The surface that this antibody Fv covered on its target, a DNA-binding NtrC family response regulator from Hyphomicrobiales, centred on one helix. Greasy side chains lined much of that helix, and acidic loops lay at one end.

Target sequence: MAPFRVLILEDDAILALDLATIVCCWTDADVTSCRSVAQARRALSGGFDFALLDVDVQDGKSYEFARSLKDRSLPFAFVSGSDADDAPDELRDAAFISKPYDQRAIERLVAANAGARRHP

Starting Fv: VH: EVQLLESGPELVRLGASVKVSCKASGYTFTRYPMYWVKQSHGKSLEWIGYIVPNNGSTSYNQKFKGKATLTVDKSSSTAFMHLNSLTSEDSAVYYCARFRPSGGGGTPDDYWGQGTSVTVSS VL: DIVMTQAAPSVPVTPGESVSISCRSSKSDNSSKGSNNLYWFLQRPGQSPQLLIYRASNRYSGVPDRFSGSGSGTAFTLRISKVEAEDVGVYYCMQIDVYSFTFGGGTKLDVK

Folding the sequences together gives this model.
Amino acid sequence: MAPFRVLILEDDAILALDLATIVCCWTDADVTSCRSVAQARRALSGGFDFALLDVDVQDGKSYEFARSLKDRSLPFAFVSGSDADDAPDELRDAAFISKPYDQRAIERLVAANAGARRHP
Amino acid sequence: EVQLLESGPELVRLGASVKVSCKASGYTFTRYPMYWVKQSHGKSLEWIGYIVPNNGSTSYNQKFKGKATLTVDKSSSTAFMHLNSLTSEDSAVYYCARFRPSGGGGTPDDYWGQGTSVTVSS
Amino acid sequence: DIVMTQAAPSVPVTPGESVSISCRSSKSDNSSKGSNNLYWFLQRPGQSPQLLIYRASNRYSGVPDRFSGSGSGTAFTLRISKVEAEDVGVYYCMQIDVYSFTFGGGTKLDVK
């Protein structure tokens, strides 16, 4: 079975590490952490099953990147201190976890998306 | 109560290998990475790496790649650090730690083993 | 590669006095939100390290309020007011990046 591949966009190194370890502790996932939208766009060619996105990173907001994921039918969720209602209309139905986040909320989100990809 | 119990002191010969264990209790072992830290006598702390017990994934400080190998046994809730090709530079106290620098933007976790002294003799 | 510098290897202090311990990083850690990734640890004689301060200024659970941290960018300070005999030990700063943890050389607090 191919590994569950997760992209994490977060420019706070401590939170990027925290999210990566939650993902790896609850699934057999390969994680790629990116600190900028530019880096995340370059990483996309590697192929992913799911993404966790902060809204505000060093090179701007991730909304246009998230839209490109939506266009590829790549599931994603926002993990951010930004207001969910600030998202463009077409992204307002995306899953959104507010910072500071509960570890269990991240676990449930990742497990649901890993389960949806896998057969049962 | 979270506890990390490390194996006892080791006296080993130049060129040999040693395996240090860290038995975890008081929490779900597979949910938290285990960190390893070196402290040479009279010197600062150096992190070695961490291991994710669920799937065995590791991350190493570049200085310790090829020197240290981190593994786990999930059934005994025990983490291991294997040091190969020992030299006098490897004489140190080695700690395991359950360290989580920020729980979602909240309070970290900080739990340490008692340390294992490794002495490399000629 | 980050270098963490604690210029004072030892600081003598009398119980009841206040002391400051400095830490300097060779590289500022910048996030879009200005978050700090600087941590302070205490290692008492014969004991394992223990966390005192996280993200430069937040006290860890159970740490007395006589300990406080400050600073940003590349310059950080740990302050201990009304030093007690039990505060003896070596104080380490540490900076975290995604794949690296870098400790300072330590500052020994020599409580008389």
């Amino acid at each position: 079975m191919a590994p569950f591949r997760v992209l994490i966009l977060e420019d706070d190194a401590i939170l990027a590490l925290d999210l990566a370890t939650i993902v790896c502790c609850w699934t057999d996932a390969d994680v790629t952490s990116c600190r900028s939208v530019a880096q995340a766009r370059r990483a996309l060619s590697g192929g992913f099953d799911f993404a966790l996105l902060d809204v505000d990173v060093q090179d701007g907001k991730s909304y246009e990147f998230a839209r490109s994921l939506k266009d590829r039918s790549l599931p994603f969720a926002f993990v951010s201190g930004s207001d969910a209602d600030d998202a463009p209309d077409e992204l307002r139905d995306a899953a959104f976890i507010s910072k500071p986040y509960d570890q269990r909320a991240i676990e449930r989100l990742v497990a649901a998306n890993a389960g949806a990809r896998r057969h049962p | 109560e979270v506890q990390l119990l490390e194996s006892g002191p080791e006296l080993v010969r130049l060129g040999a290998s040693v395996k240090v264990s860290c038995k975890a209790s008081g929490y779900t072992f597979t949910r938290y990475p285990m960190y390893w830290v070196k402290q040479s006598h009279g010197k600062s702390l150096e992190w070695i790496g961490y291991i994710v017990p669920n799937n065995g994934s590791t991350s190493y400080n570049q200085k310790f790649k090829g020197k240290a190998t981190l593994t786990v046994d999930k059934s005994s809730s025990t983490a291991f650090m294997h040091l190969n090709s020992l030299t006098s530079e490897d004489s140190a106290v080695y700690y395991c730690a359950r360290f989580r620098p920020s729980g979602g933007g909240g309070t970290p976790d900080d739990y340490w083993g008692q340390g294992t002294s490794v002495t490399v003799s000629s | 590669d980050i270098v963490m510098t604690q210029a004072a290897p030892s600081v003598p202090v009398t119980p009841g006095e206040s002391v400051s311990i400095s830490c300097r990083s060779s590289k500022s850690d910048n996030s879009s939100k200005g978050s700090n990734n600087l941590y302070w640890f205490l290692q008492r004689p014969g004991q394992s390290p223990q966390l005192l301060i996280y993200r430069a200024s937040n006290r860890y659970s159970g740490v007395p309020d006589r300990f406080s941290g400050s600073g940003s960018g590349t310059a950080f300070t740990l302050r201990i007011s009304k030093v007690e005999a039990e505060d003896v030990g070596v104080y380490y700063c540490m900076q975290i990046d995604v794949y690296s943890f870098t400790f300072g050389g330590g500052t020994k607090l020599d409580v008389k």

Every structure and binding change here came from computation, and none was observed experimentally. Numbering runs sequentially along each chain, not by an antibody scheme. Binder residues are labelled heavy or light, and unlabelled residues belong to the target. Each mutant was built on the best design so far, called the template.

## Mutant 1

With heavy R100S + heavy G104E + light V98E engineered in, the binder was predicted to be a looser partner. In CDR-H3, heavy R100 had formed a salt bridge with D18 and a hydrogen bond to Q103, and serine kept neither. Heavy G104 had bonded through its backbone to D18 and Y101, whereas glutamate sat near the like-charged D102. Light position 98 exchanged A13 for R35. Removing positive charge and adding negative charge probably suited this acidic surface poorly.

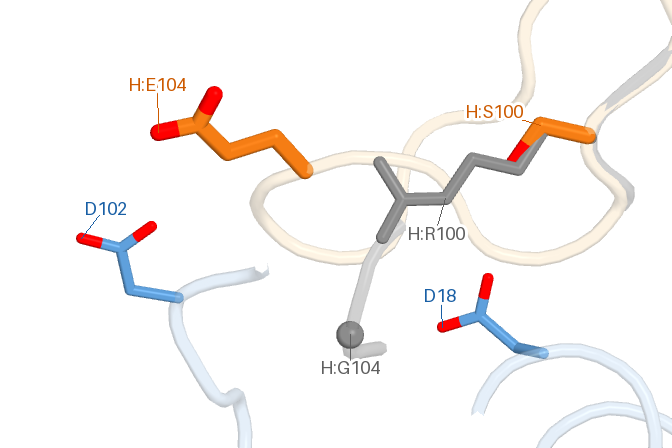
Heavy G104E and heavy R100S near D18 and D102, with the old binder laid onto the new pose, old side chains gray, new ones orange and target residues blue. The close-ups each come from a single predicted structure, whose polar contacts are dashed; the text goes by what most predictions agree on, which may be fewer bonds.

## Mutant 2

The predicted affinity conferred by light S32P + light R55S trailed that of the template. Light S32, in CDR-L1, had hydrogen-bonded to D11 and the D56 backbone. Proline, lacking both a hydroxyl and a backbone NH, merely rested against D11. Serine at light 55 gave up arginine's salt bridge to D12 and its contact with I14. Either loss could have mattered.

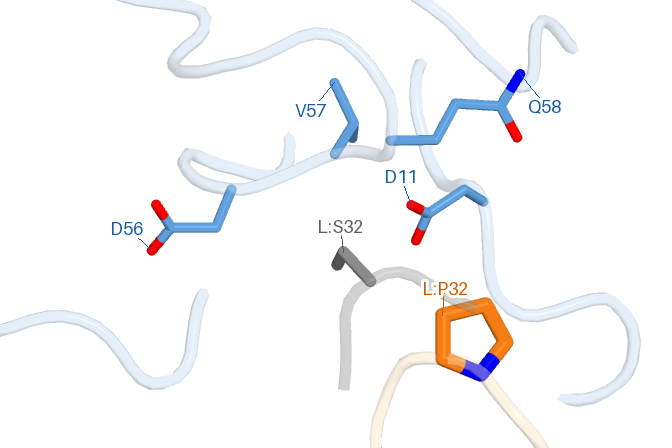
Light S32P with D11, D56, V57 and Q58.

## Mutant 3

Benchmarked against the template, heavy Y50S + heavy V52I + heavy G103S ranked higher for predicted binding. In CDR-H2, heavy 50 let go of L17, while isoleucine kept valine's contacts with C24 and C25. Heavy S103 only grazed the target. Nearby, heavy N54 gained hydrogen bonds to the backbone of C24 and T27, and heavy N55 settled against C24, so the loop may have seated better overall. This mutant became the template.

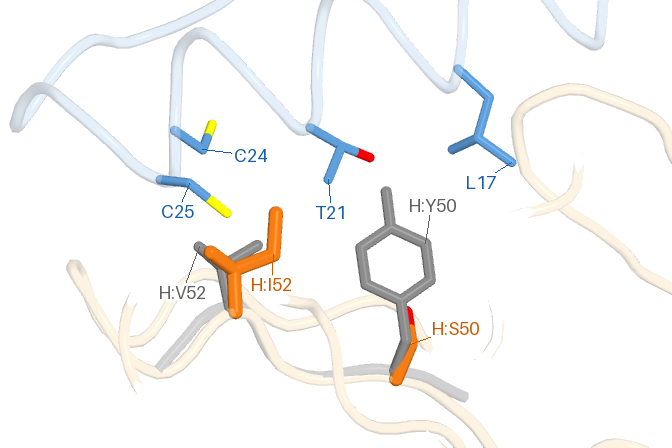
Heavy V52I and heavy Y50S with L17, T21, C24 and C25.

## Mutant 4

Once heavy P101M + light N37L was introduced, the model expected a far looser partner. Heavy P101 had lain against I14 and L17, but methionine only brushed I14. Leucine at light 37 kept I14 and added A13. Proline's rigid ring may have been shaping CDR-H3, although the two mutations were not separated.

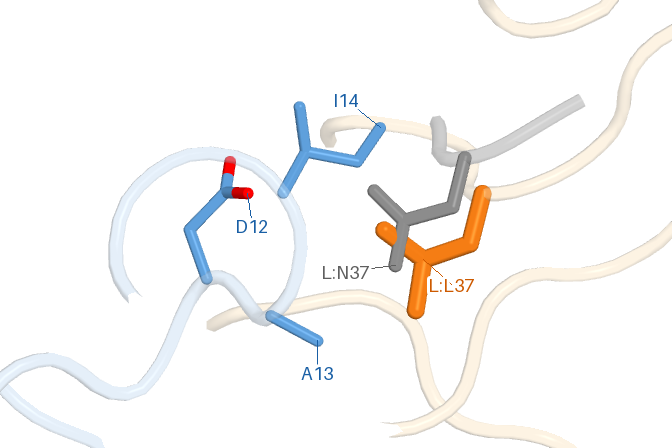
Light N37L with D12, A13 and I14.

## Mutant 5

The computed affinity conferred by heavy R31N + heavy Y35Q roughly equalled the template's. Asparagine loosened the contact that heavy R31, in CDR-H1, had made with W26, and glutamine dropped tyrosine's faint touch on L17. Neither contact seemed essential, and the template was retained.

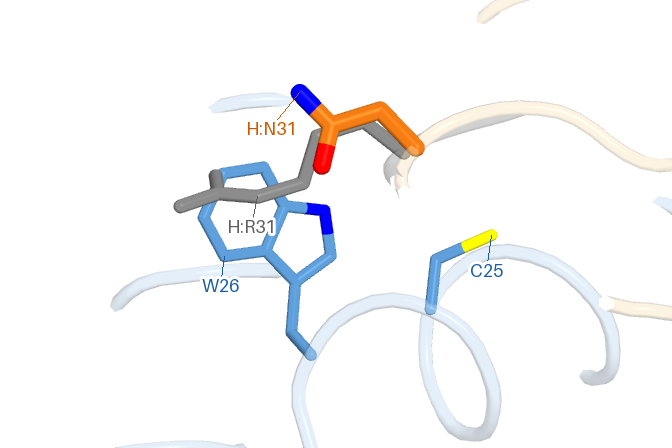
Heavy R31N with C25 and W26.

## Mutant 6

Against the template, heavy N54Y + light I96P + light V98L ranked lower for predicted binding. The amide of heavy N54 had bonded to the backbone of C24, C25 and T27 at the helix end. Tyrosine covered C25, W26 and T27 without those bonds, a plausible cost, since helix ends expose carbonyls that welcome donors. In CDR-L3, light P96 still met I14, and light 98 moved from A13 to A16 and L17.

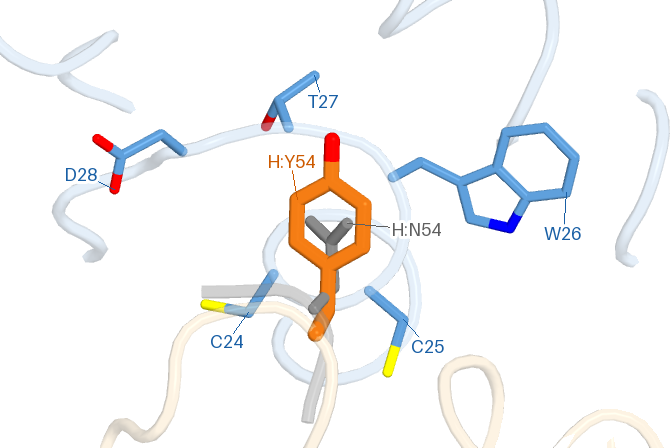
Heavy N54Y with the stretch from C24 to D28.

## Mutant 7

Engineering in heavy R100F + light S31R + light Y99L gave a far looser predicted partner. The complex could not be placed reliably, so the new contacts were unknown. Light S31 and light Y99 had been marginal, whereas heavy R100 had engaged D18 and Q103. Phenylalanine can supply neither a charge nor such a hydrogen bond, making it a reasonable but unproven suspect.

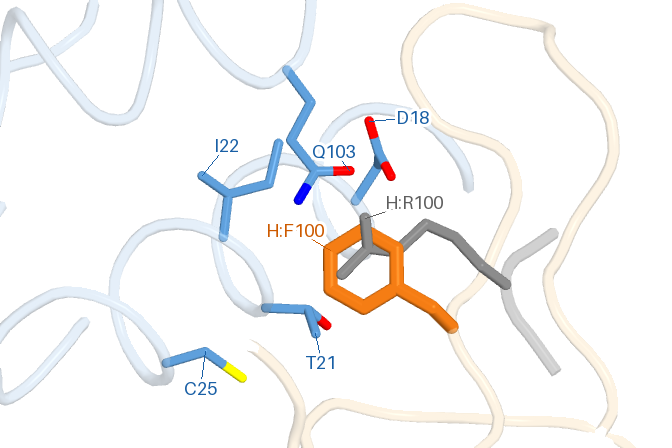
Heavy R100F with D18, T21, I22, C25 and Q103.

## Mutant 8

The predicted affinity conferred by heavy R31S + heavy P101I + light F101W fell far below the template's. Again the binding geometry was too uncertain to read. The original residues had covered W26 (heavy R31), I14 (heavy P101) and L17 (heavy P101 and light F101). As in mutant 4, a large drop accompanied loss of the proline, though the bulkier tryptophan might also have crowded L17.

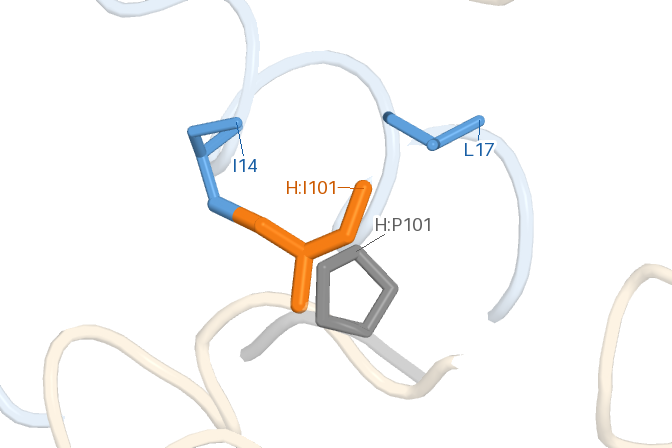
Heavy P101I with I14 and L17.

## Mutant 9

Compared with the template, heavy P33L + heavy I52P ranked higher for predicted binding. Leucine kept proline's contact with T21, while heavy 52 shifted from C24 and C25 to C25 and W26. The heavy T30 backbone gained a hydrogen bond to W26, and light D29 paired with R35, but heavy N54 lost its bond to C24. These exchanges did not clearly explain the gain. Both mutations entered the template.

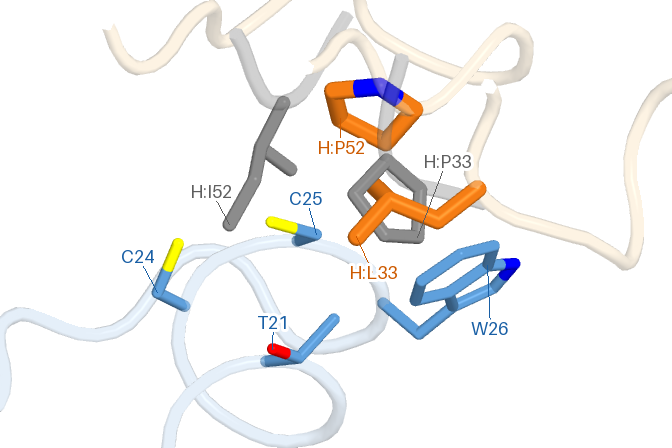
Heavy I52P and heavy P33L with T21, C24, C25 and W26.

## Mutant 10

With heavy Y32W + light N30Y + light V98I installed, the binder was expected to be an essentially unchanged partner. Heavy 32 still only skimmed W26. Light Y30 reached Q58, and light I98 sat more fully on A16 and L17 than valine had. Extra contact at these lightly engaged positions apparently bought little, and the template stood.

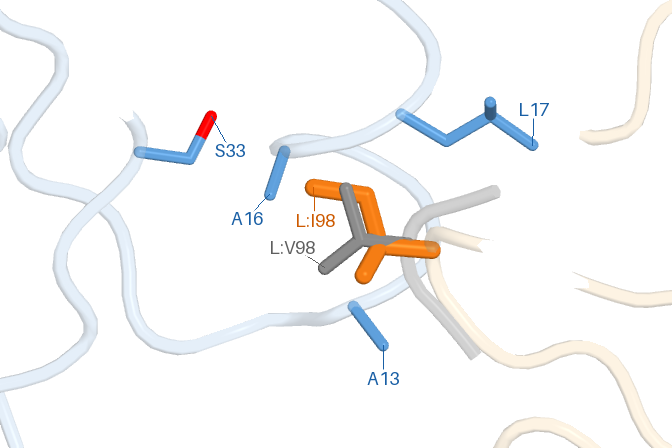
Light V98I with A13, A16, L17 and S33.

## Mutant 11

The modelled affinity conferred by heavy R31N + heavy N55F + heavy S102N trailed the template's by a wide margin. Phenylalanine spread from C24 to D28 but sacrificed heavy N55's hydrogen bond to the C25 backbone, echoing mutant 6. Heavy N102 leaned on I14. Heavy R31N had been tolerated in mutant 5, but here it removed a salt bridge with E107, so it could have shared the blame.

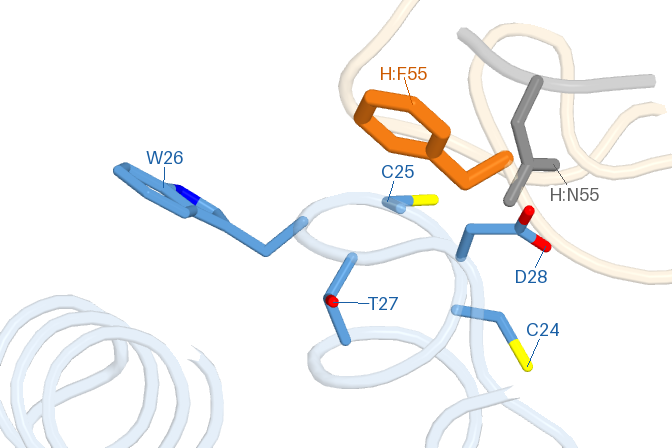
Heavy N55F with the stretch from C24 to D28, the old binder laid onto the new pose.

## Mutant 12

Benchmarked against the template, heavy P52W + heavy R100Y + heavy G105R ranked lower for predicted binding. Tryptophan stretched along the helix from L17 to C25. Heavy Y100 offered D18 a hydrogen bond, and heavy R105 took over the salt bridge. However, the binder shifted, and heavy L33 left T21. The large ring may have forced that move, and supplying another arginine was not enough to compensate.

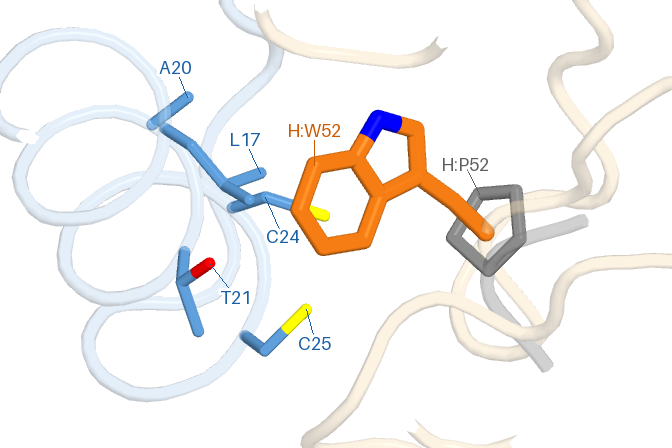
Heavy P52W with L17, A20, T21, C24 and C25, the old binder laid onto the new pose.

## Mutant 13

Carrying heavy P52Y + light S31Y + light V98F, the binder was predicted to be a much looser partner. Heavy Y52 met C24 and C25, light Y31 traded D12 for R35 and Q58, and light F98 pressed on A13, A16 and S33. Meanwhile, the bond from heavy N54 to C25 and the salt bridge from light D29 to R35 disappeared. The added rings probably disturbed their polar neighbours.

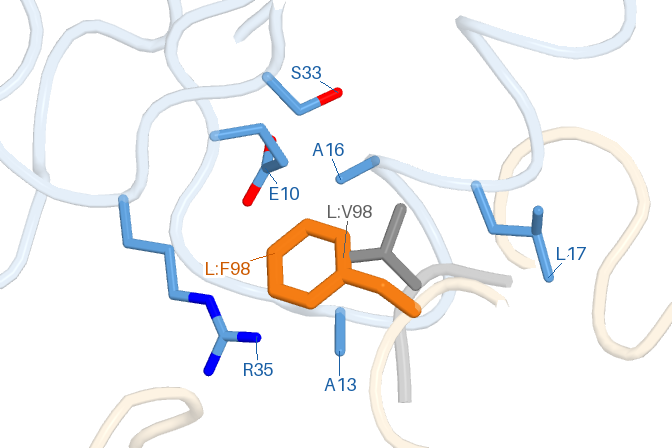
Light V98F with E10, A13, A16, L17, S33 and R35.

## Mutant 14

The predicted affinity conferred by light D29G + light Y39L + light V98P about matched the template's. Glycine abandoned the R35 salt bridge, leucine held I14 more faintly than tyrosine had, and proline settled on A13 and A16. Either the lost contacts were worth little or gains offset them, including heavy R31's return to W26. The template was kept.

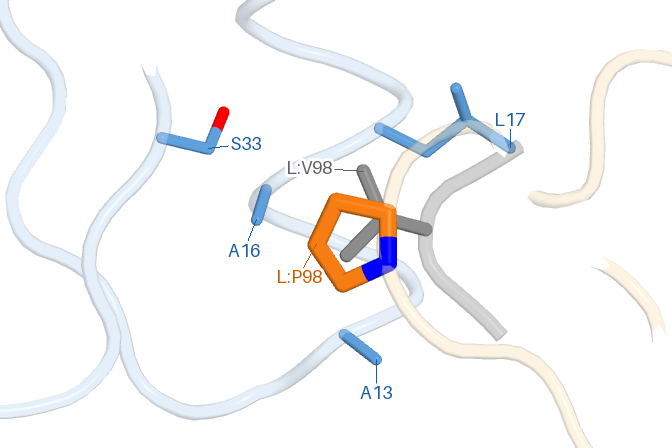
Light V98P with A13, A16, L17 and S33.

## Mutant 15

Relative to the template, heavy L33N + heavy G105Y + light D97M ranked far lower for predicted binding. Asparagine stayed on T21 and added a hydrogen bond, heavy Y105 reached D102, and light 97 remained marginal. The contacts did not account for so large a drop. Burying a polar amide or restricting a flexible CDR-H3 glycine could have been costly.

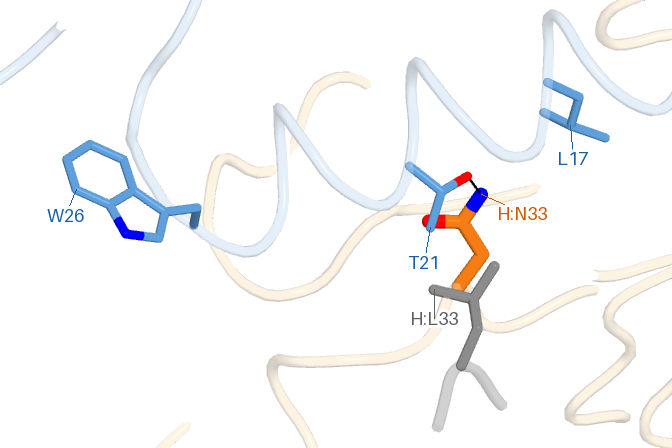
Heavy L33N with L17, T21 and W26.

## Mutant 16

When heavy L33S + heavy P52A + heavy N54Y was built in, the model expected a far looser partner. Serine nearly lost T21, alanine met C24 instead of C25 and W26, and tyrosine again forfeited the backbone bond to C25. Heavy N55 found new bonds to T27 and A29, but these apparently could not repay the combined losses.

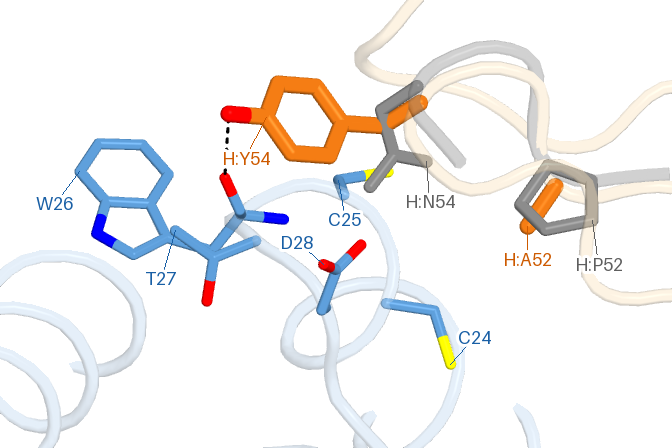
Heavy N54Y and heavy P52A with the stretch from C24 to D28, the old binder laid onto the new pose.

## Mutant 17

The computed affinity conferred by heavy S50Y + heavy P52I + heavy F99R exceeded that of the template. Heavy F99 had made no lasting contact, whereas arginine lay against L17 and formed a salt bridge with D18, using both its greasy stem and its charged tip. The restored heavy Y50 covered L17, as heavy L33 now did, and heavy I52 met T21 and C24. The arginine was an attractive explanation, but it was never tested alone. All three mutations were kept.

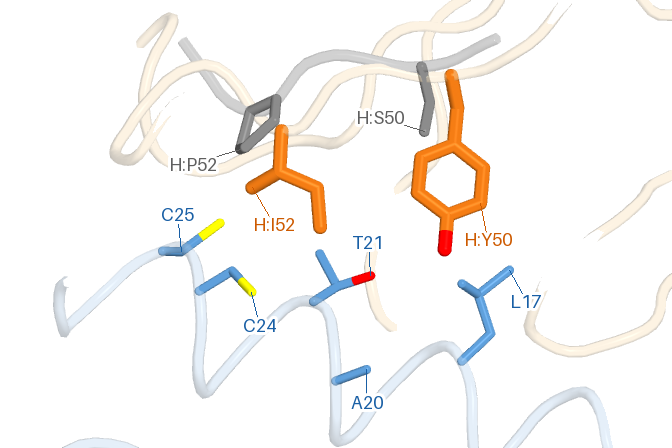
Heavy P52I and heavy S50Y with L17, A20, T21, C24 and C25, the old binder laid onto the new pose.

## The final design

Mutant 17 was the best overall, with a confidently modelled interface and far better predicted binding than the start. Its net mutations were heavy P33L + heavy V52I + heavy F99R + heavy G103S.

Final Fv: VH: EVQLLESGPELVRLGASVKVSCKASGYTFTRYLMYWVKQSHGKSLEWIGYIIPNNGSTSYNQKFKGKATLTVDKSSSTAFMHLNSLTSEDSAVYYCARRRPSSGGGTPDDYWGQGTSVTVSS VL: DIVMTQAAPSVPVTPGESVSISCRSSKSDNSSKGSNNLYWFLQRPGQSPQLLIYRASNRYSGVPDRFSGSGSGTAFTLRISKVEAEDVGVYYCMQIDVYSFTFGGGTKLDVK

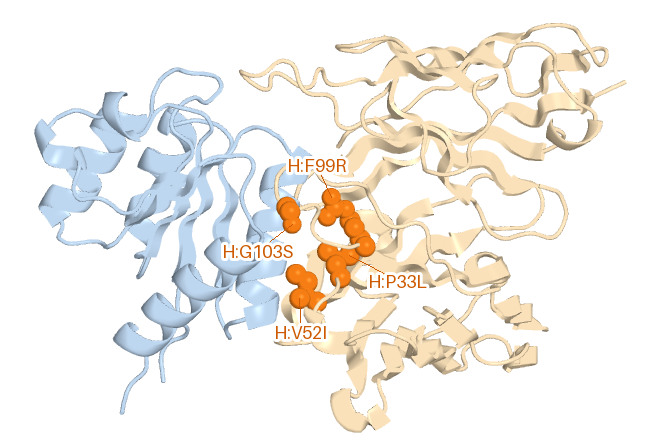
The whole final complex, with the target pale blue, the binder pale orange and side chains that differ from the start as orange spheres.

Because mutations always came in groups, the preferences of single positions remained inferences. Along the helix, the predictions favored nonpolar cover: heavy L33, heavy Y50 and light F101 on L17, a medium-sized aliphatic residue at heavy 52, and light Y39 and light I96 on I14. They favored keeping proline at heavy 101 and an arginine facing D18, supplied first by heavy 100 and finally by heavy 99.

At the edges, they favored polar partners. Asparagines at heavy 54 and 55 bonded to the backbone at the helix end, while light S32, light K33 and light R55 served the acidic patch around D11 and D12. Heavy 31 and light 98 tolerated some variation. The predictions disfavored designs with aromatic rings at heavy 52, 54 or 55, small polar residues at heavy 33, or fewer positive charges facing the target's aspartates.